The starting design was an 80-residue minibinder, modelled with a short strand, a long loop and its third helix lying against a PaaI family thioesterase from Halobacillus.

Target sequence: MRSSSSFFAHIGFNKQIDENGRLVLNLPITKELLTETGDIPTGLFSTMLDIIIGSTIAEEVQQSTSTLSLNLHYFNLKNLGPYTSTASITYRDNKIITGEGIIRNTHGEIAAKAAGTFKILSPATEGR

Starting binder sequence: QNFTVNPSKQFGALGFVDVLPEDPDREKYLEEGIESLKQFKKDVEKHPSLSPKQRKAFLEAADIKIKFHEFELKEARESQ

Backbone model:
Amino acid sequence: MRSSSSFFAHIGFNKQIDENGRLVLNLPITKELLTETGDIPTGLFSTMLDIIIGSTIAEEVQQSTSTLSLNLHYFNLKNLGPYTSTASITYRDNKIITGEGIIRNTHGEIAAKAAGTFKILSPATEGR
Amino acid sequence: QNFTVNPSKQFGALGFVDVLPEDPDREKYLEEGIESLKQFKKDVEKHPSLSPKQRKAFLEAADIKIKFHEFELKEARESQ
Repeated sequence: MRSSSSFFAHIGFNKQIDENGRLVLNLPITKELLTETGDIPTGLFSTMLDIIIGSTIAEEVQQSTSTLSLNLHYFNLKNLGPYTSTASITYRDNKIITGEGIIRNTHGEIAAKAAGTFKILSPATEGR
Repeated sequence: QNFTVNPSKQFGALGFVDVLPEDPDREKYLEEGIESLKQFKKDVEKHPSLSPKQRKAFLEAADIKIKFHEFELKEARESQ
């Protein structure tokens, strides 16, 4: 089946691993992603941060995760894409992990950040 | 530029998931994530204390996250 041309209508997030093994999330900006005033919608940055923190945690613990809470700060919503995002784990116990993430614009400036709480989806595959 | 929203309040689980590609329950978790995000939208829409700016931000984020999971689910189903 031919791939749909709606890929950019579904955002366009791109995950990669950098030279140090760190997960990086990229987002090039197309006009369809912008508000009527040409700015970044806050939901786009919220989703980007949810993805990068959750994916960083899932990769580290090798288990799928679910987001319990996310606390966001937006510093600059002007379109200065493309954007990159990274995250780190800040605390973990048996079931609950916290992390924080940042989004940087094309100039390397922080555009948004978040801290979040995530749970590991159970059961971890027993025998796997 | 001004802060637009700081949504520090919790409404239970937000519902977004990050499901490993090899997880044998991948389709199940994605489906559950979408349903949880849809319920989260309903909770946001009826929440009596949200400012208009907070409500807009939560709904917008949930819609984007649902679209993201719907794409992931389509891919998972097509690659069987």

The binder's strand lay by target Y74, and its loop from L14 to L20 ran along the target strand around T65 and T67. Its third helix covered the target helix bearing G43, T47 and D50. All structures here were computed, and each binding outcome was judged from those models, not measured.

The first step made F3M and K67R together, and predicted binding stayed put. Binder M3 rested against target Y74 as the phenylalanine had, suggesting that either hydrophobic side chain could serve. K67 had only grazed target H10, and the arginine found no steady partner. The starting design remained the current lead.

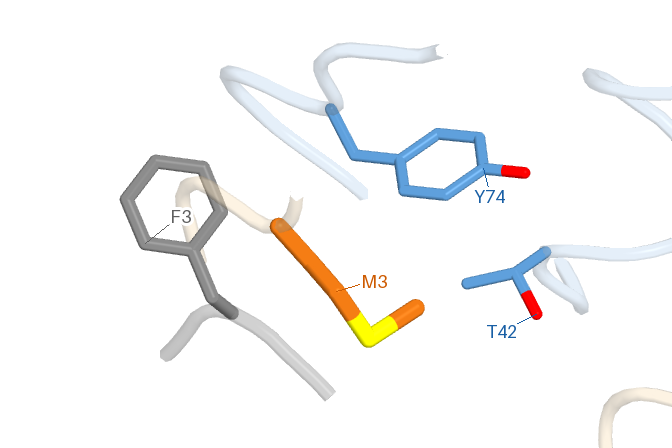
F3M near target T42 and Y74, with the old binder laid onto the new pose, the old side chain gray, the new one orange and target residues blue. Only one of the repeated predictions is pictured each time, with dashes for its possible hydrogen bonds; only those that persist from model to model count as bonds in the text.

The verdict on D18Y with I64F was improved binding in the model. In the binder's loop, Y18 gave up the aspartate's hydrogen bonds to target S55 but kept the backbone bond to T65. It lay over G54 and S55, reached A58 and hydrogen-bonded to K15. On the third helix, F64 covered target G43, L44 and T47, as the isoleucine had. Both patches include a glycine, which plausibly leaves room for a flat ring, though neither substitution was tested alone. Both went into the current lead.

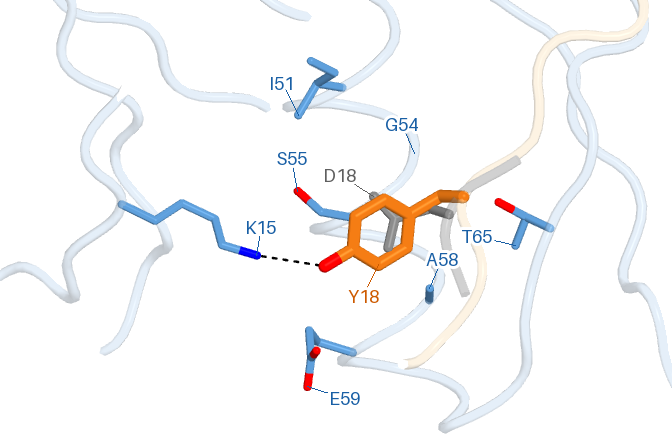
D18Y with target K15, G54, S55, A58 and T65.

As for D23W, the binder was predicted to end up binding worse. This loop aspartate had hydrogen-bonded to target S64. Tryptophan traded that bond for contact with Q63, S64, L121 and P123, and the extra surface apparently did not make up for it. The aspartate stayed.

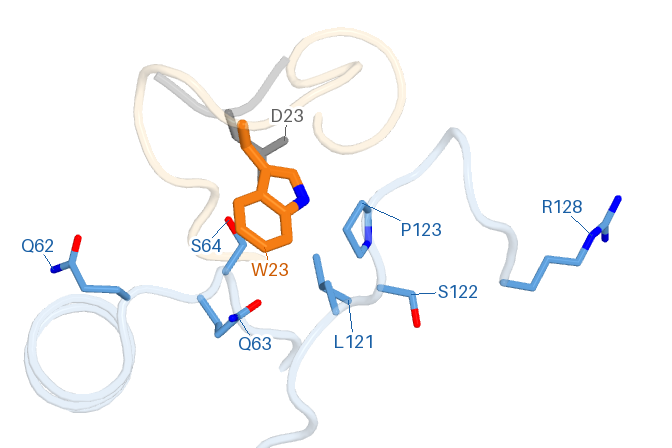
D23W with target Q63, S64, L121 and P123.

As a result of L20R and E60Y, computed affinity decreased. Binder R20 made a salt bridge to target E59 and a hydrogen bond to Q62, but lost the leucine's contact with A58. On the third helix, Y60 leaned on target G43 and L44 without the glutamate's hydrogen bonds to T42 and G43. Either loss could have outweighed the new polar contacts, and the pair was dropped.

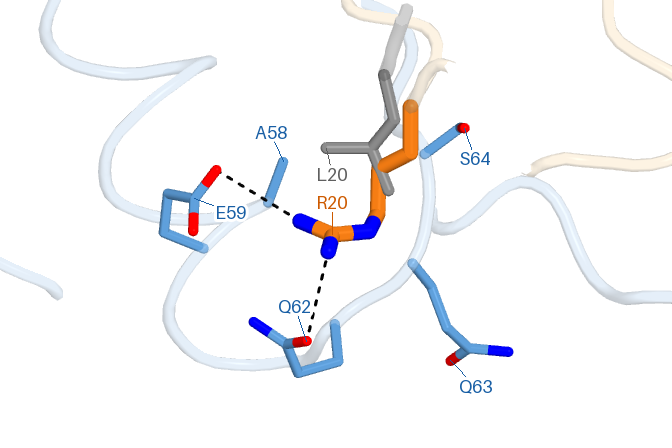
L20R with target A58, E59, Q62, Q63 and S64.

Where N2Q and E75I were made, the binder's expected affinity was preserved. Q2 still touched target F75, though without the asparagine's hydrogen bond to its backbone. Near the binder's C-terminus, E75 had only skimmed target S4 to S6, and isoleucine merely skimmed S6. Neither was kept.

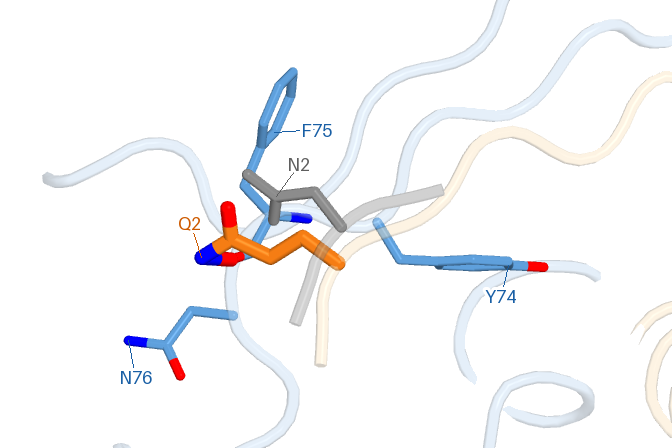
N2Q with target Y74, F75 and N76.

In the P7W and D23Y variant, predicted recognition of the target was far poorer than in the current lead. The model could not place the binder reliably, so there were no new contacts to interpret. P7, in the first helix, had sat lightly by target L70, and D23 had bonded to S64. Losing that bond or the proline's rigidity might have mattered, but the cause was unresolved, and both changes were discarded.

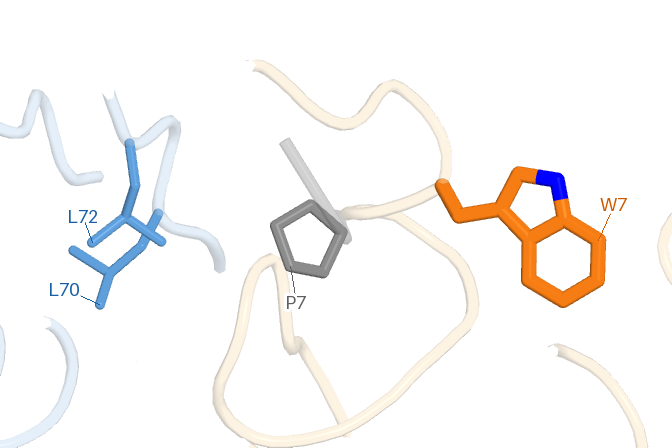
P7W with target L70 and L72.

With F16W, modelled binding went down sharply. The binder's loop phenylalanine had nestled against target D50 and I51 while its backbone bonded to T67. Tryptophan kept the T67 bond and added a backbone bond to S66, but left D50 and I51, and binder K65 lost its hold on target S46. The larger ring probably could not fit the same site, and F16 was retained.

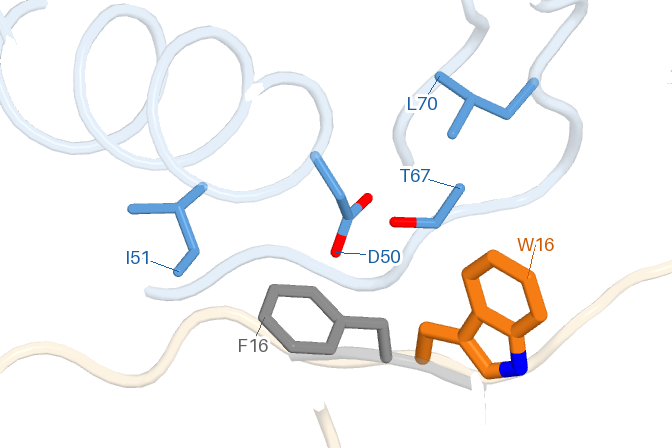
F16W with target D50, I51, T67 and L70.

For E75D, the computed verdict was improved binding. Where the glutamate had hardly engaged the target, the shorter aspartate hydrogen-bonded to both the side chain and backbone of S6. Binder F3 also picked up target L77. Since the charge was unchanged, the likely gain was better placement of the carboxylate, an acceptor that the earlier isoleucine lacked. D75 joined the current lead.

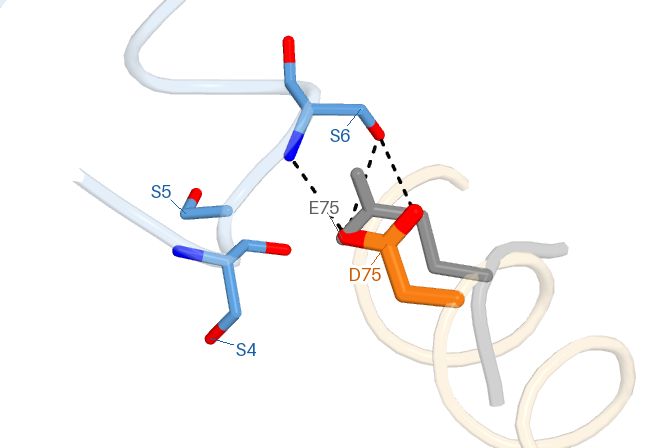
E75D with target S4, S5 and S6.

With V5S and E60L, the binder ended up binding far worse in the prediction. V5 had paired its backbone with target L72 and rested against L72 and Y74, whereas serine only brushed N71. Binder F3 also lost its backbone bond to Y74, as though the strand had peeled away, which would fit serine's weaker strand preference. Meanwhile L60, like the earlier tyrosine, lost the hydrogen bonds to target T42. The blame could not be divided, and neither was kept.

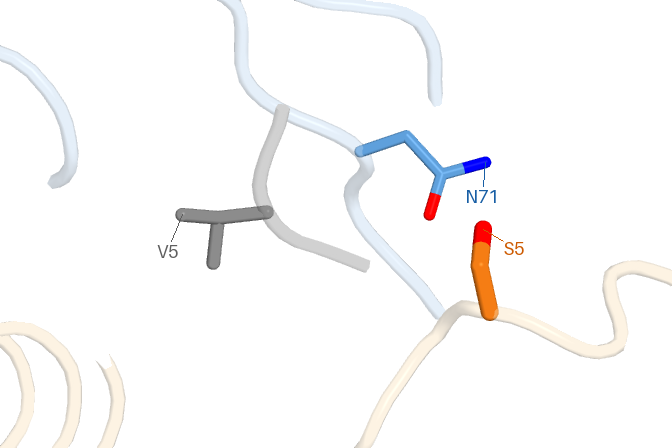
V5S near target N71, with the old binder laid onto the new pose.

Following F16V, predicted affinity decreased. Valine kept the backbone bond to target T67 and the contact with D50, but no longer reached I51. A smaller side chain thus lost the same hydrophobic partner as the larger tryptophan, suggesting that fit mattered more than hydrophobicity alone. The current lead was unchanged.

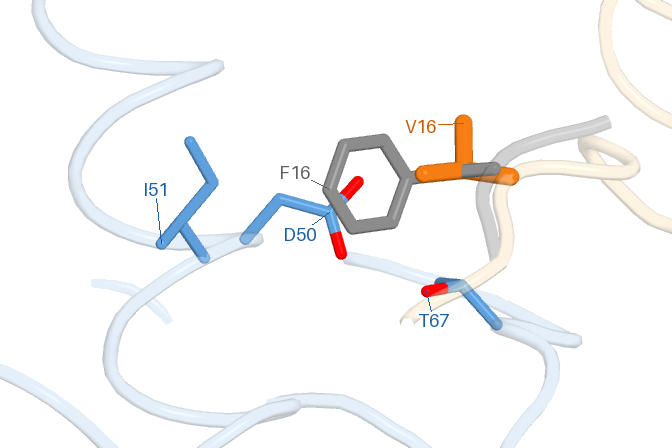
F16V with target D50, I51 and T67.

Where F16H and L20W were combined, modelled affinity fell steeply. Binder H16 hydrogen-bonded to target D50 but also missed I51. W20 kept the leucine's partners and spread onto E59 and S64, while neighbouring binder V19 lost touch with S64. The missing I51 contact matched the other results at position 16, although W20 may have contributed. Both were rejected.

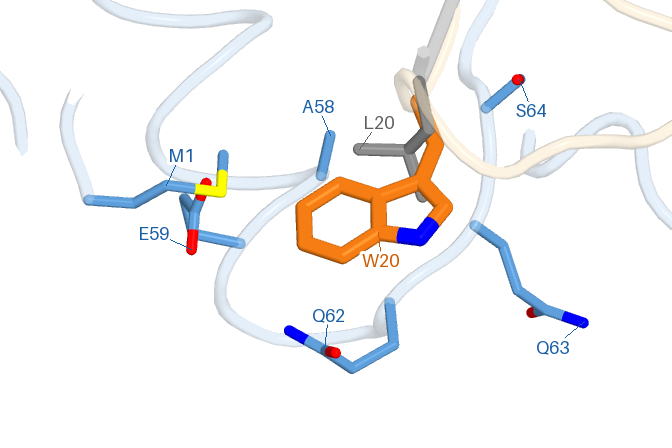
L20W with target A58, E59, Q62, Q63 and S64.

The T4S and G12F variant was predicted to recognize the target less well than the current lead. The binder's strand position 4 stayed in faint contact around target L72 and H73, and loop position 12 stayed just as faint at L68. Nearby, binder F3 lost target T42 and L77, and N6 lost N71. The substituted residues' own contacts explained little, though a change in backbone preference was possible. The pair was set aside.

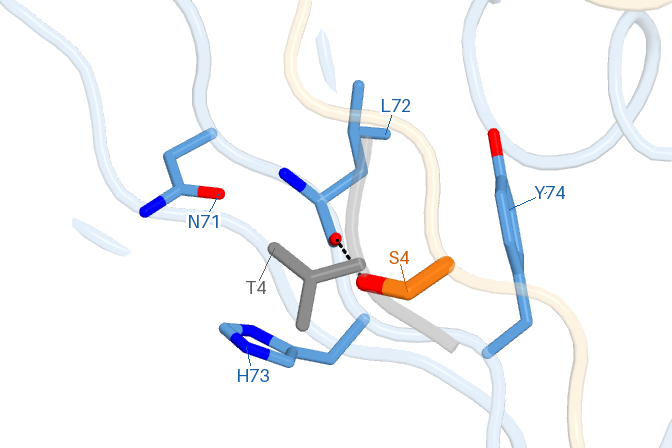
T4S with target N71, L72, H73 and Y74.

With N2D, expected binding stayed put. The aspartate lay against target F75 just as the asparagine had. Together with the earlier glutamine, this suggested a tolerant position at the binder's N-terminus, and N2 was left in place.

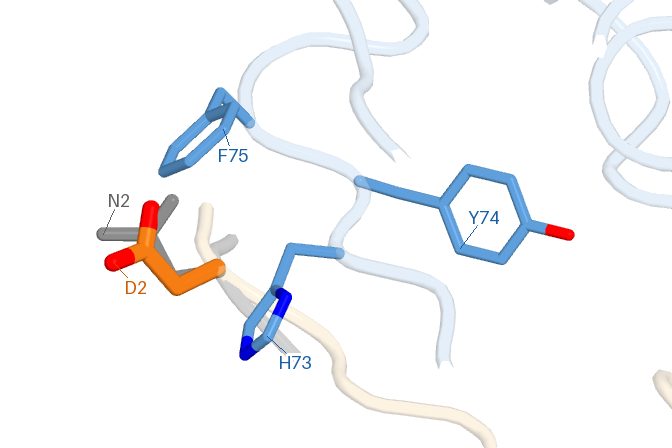
N2D with target H73, Y74 and F75.

The model's verdict on Y29R was improved binding. On the binder's second helix, arginine preserved the tyrosine's contact with target L121 and added a hydrogen bond to the backbone of S122. Its long aliphatic stem can lie against a leucine while its tip donates to a carbonyl, which probably explained the gain. R29 was carried forward.

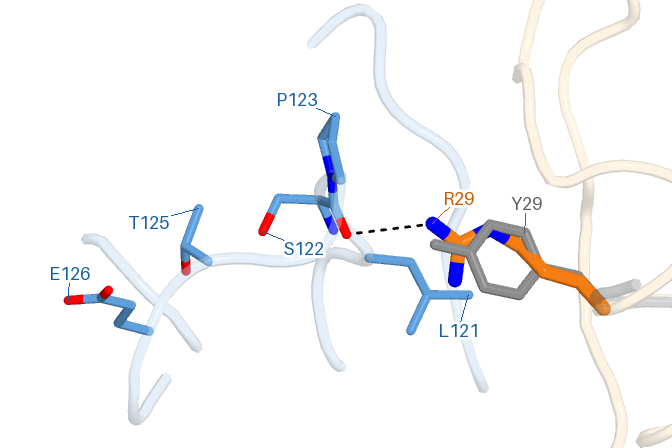
Y29R with target L121, S122 and P123.

As for E72A, the binder came out binding worse in the calculation. This third-helix glutamate had formed a salt bridge with target R2, and alanine made no lasting contact. The charge pair appeared to be useful even at the target's N-terminus, so E72 stayed.

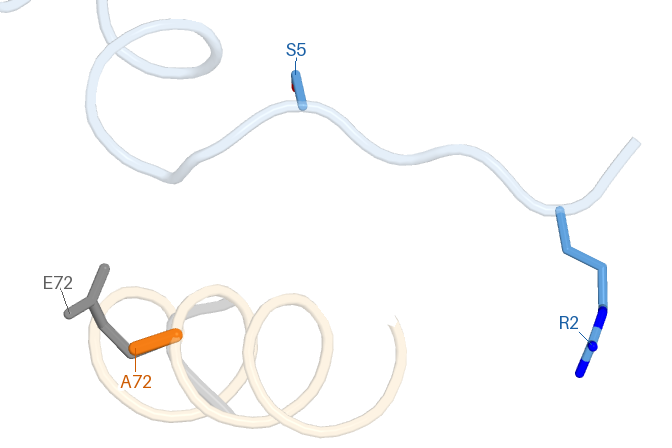
E72A with target R2 and S5.

As a result of D23E and F68V, predicted affinity decreased greatly. Binder E23 kept the hydrogen bond to target S64. V68 still touched target F7 but no longer reached I51, and farther along the third helix, F71 lost S6 and D75 lost its bond to the S6 backbone. That made the smaller residue at 68 the likelier cause, although it was not isolated. Neither was adopted.

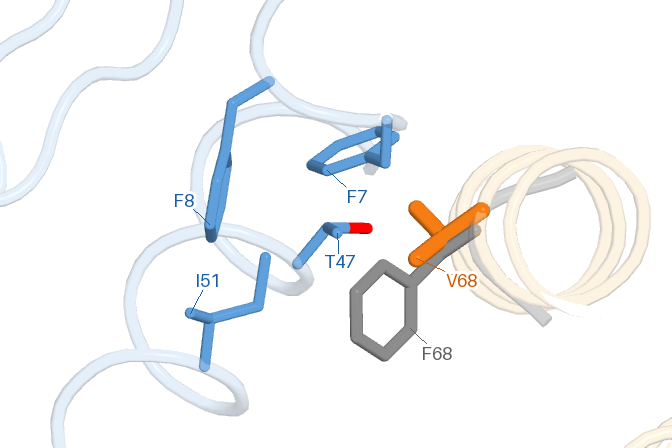
F68V with target F7, F8, T47 and I51.

Where F16P was made, computed affinity dropped a long way. Proline lost target D50, I51 and the backbone bond to T67, touching L121 instead. It has no amide hydrogen and restricts the backbone, so it probably disrupted the loop's pairing as well as vacating the phenylalanine's site. It was not kept.

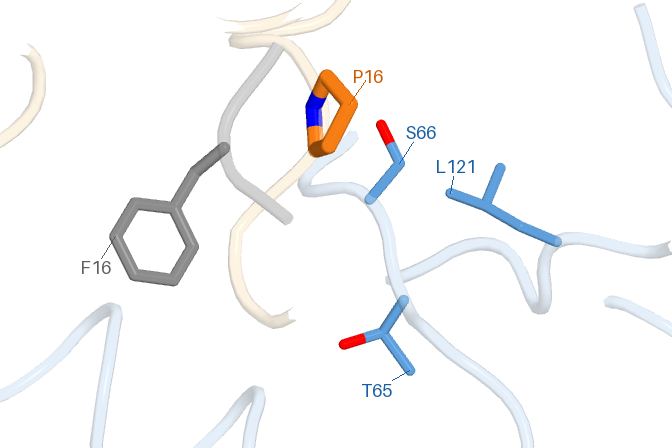
F16P with target T65, S66 and L121, with the old binder laid onto the new pose.

The best design overall carried D18Y, Y29R, I64F and E75D. It was predicted to bind far better than the start, with a confidently modelled interface.

Final binder sequence: QNFTVNPSKQFGALGFVYVLPEDPDREKRLEEGIESLKQFKKDVEKHPSLSPKQRKAFLEAADFKIKFHEFELKDARESQ

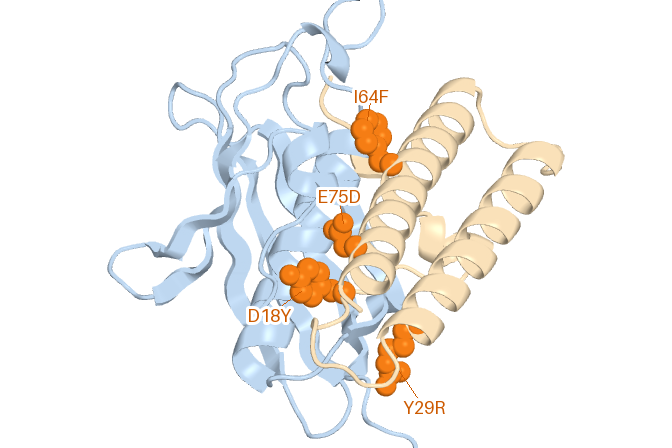
The final complex, with the target pale blue, the binder pale orange and side chains that differ from the start as orange spheres.

The predictions favored a binder that paired backbone with the target's strands, through binder F3 and V5 at target Y74 and L72, and through F16 and Y18 at T67 and T65. The clearest side-chain preference was phenylalanine at binder 16, reaching target I51, with F68 probably supporting the same patch. Aromatics at 18 and 64 were favored as a pair over the target's glycine-containing helix surfaces.

Around that core, the models favored well-placed polar groups on the binder: D23 for target S64, R29 for L121 and the S122 backbone, E72 for R2 and D75 for S6. E60 at target T42, along with V5 and L20, also looked worth keeping, though that evidence came only from paired substitutions. Binder positions 2, 3 and 67 tolerated the modest changes tried. The things to avoid were losing contact with target I51, loosening the backbone pairing, and swapping those polar anchors for bulk or for alanine.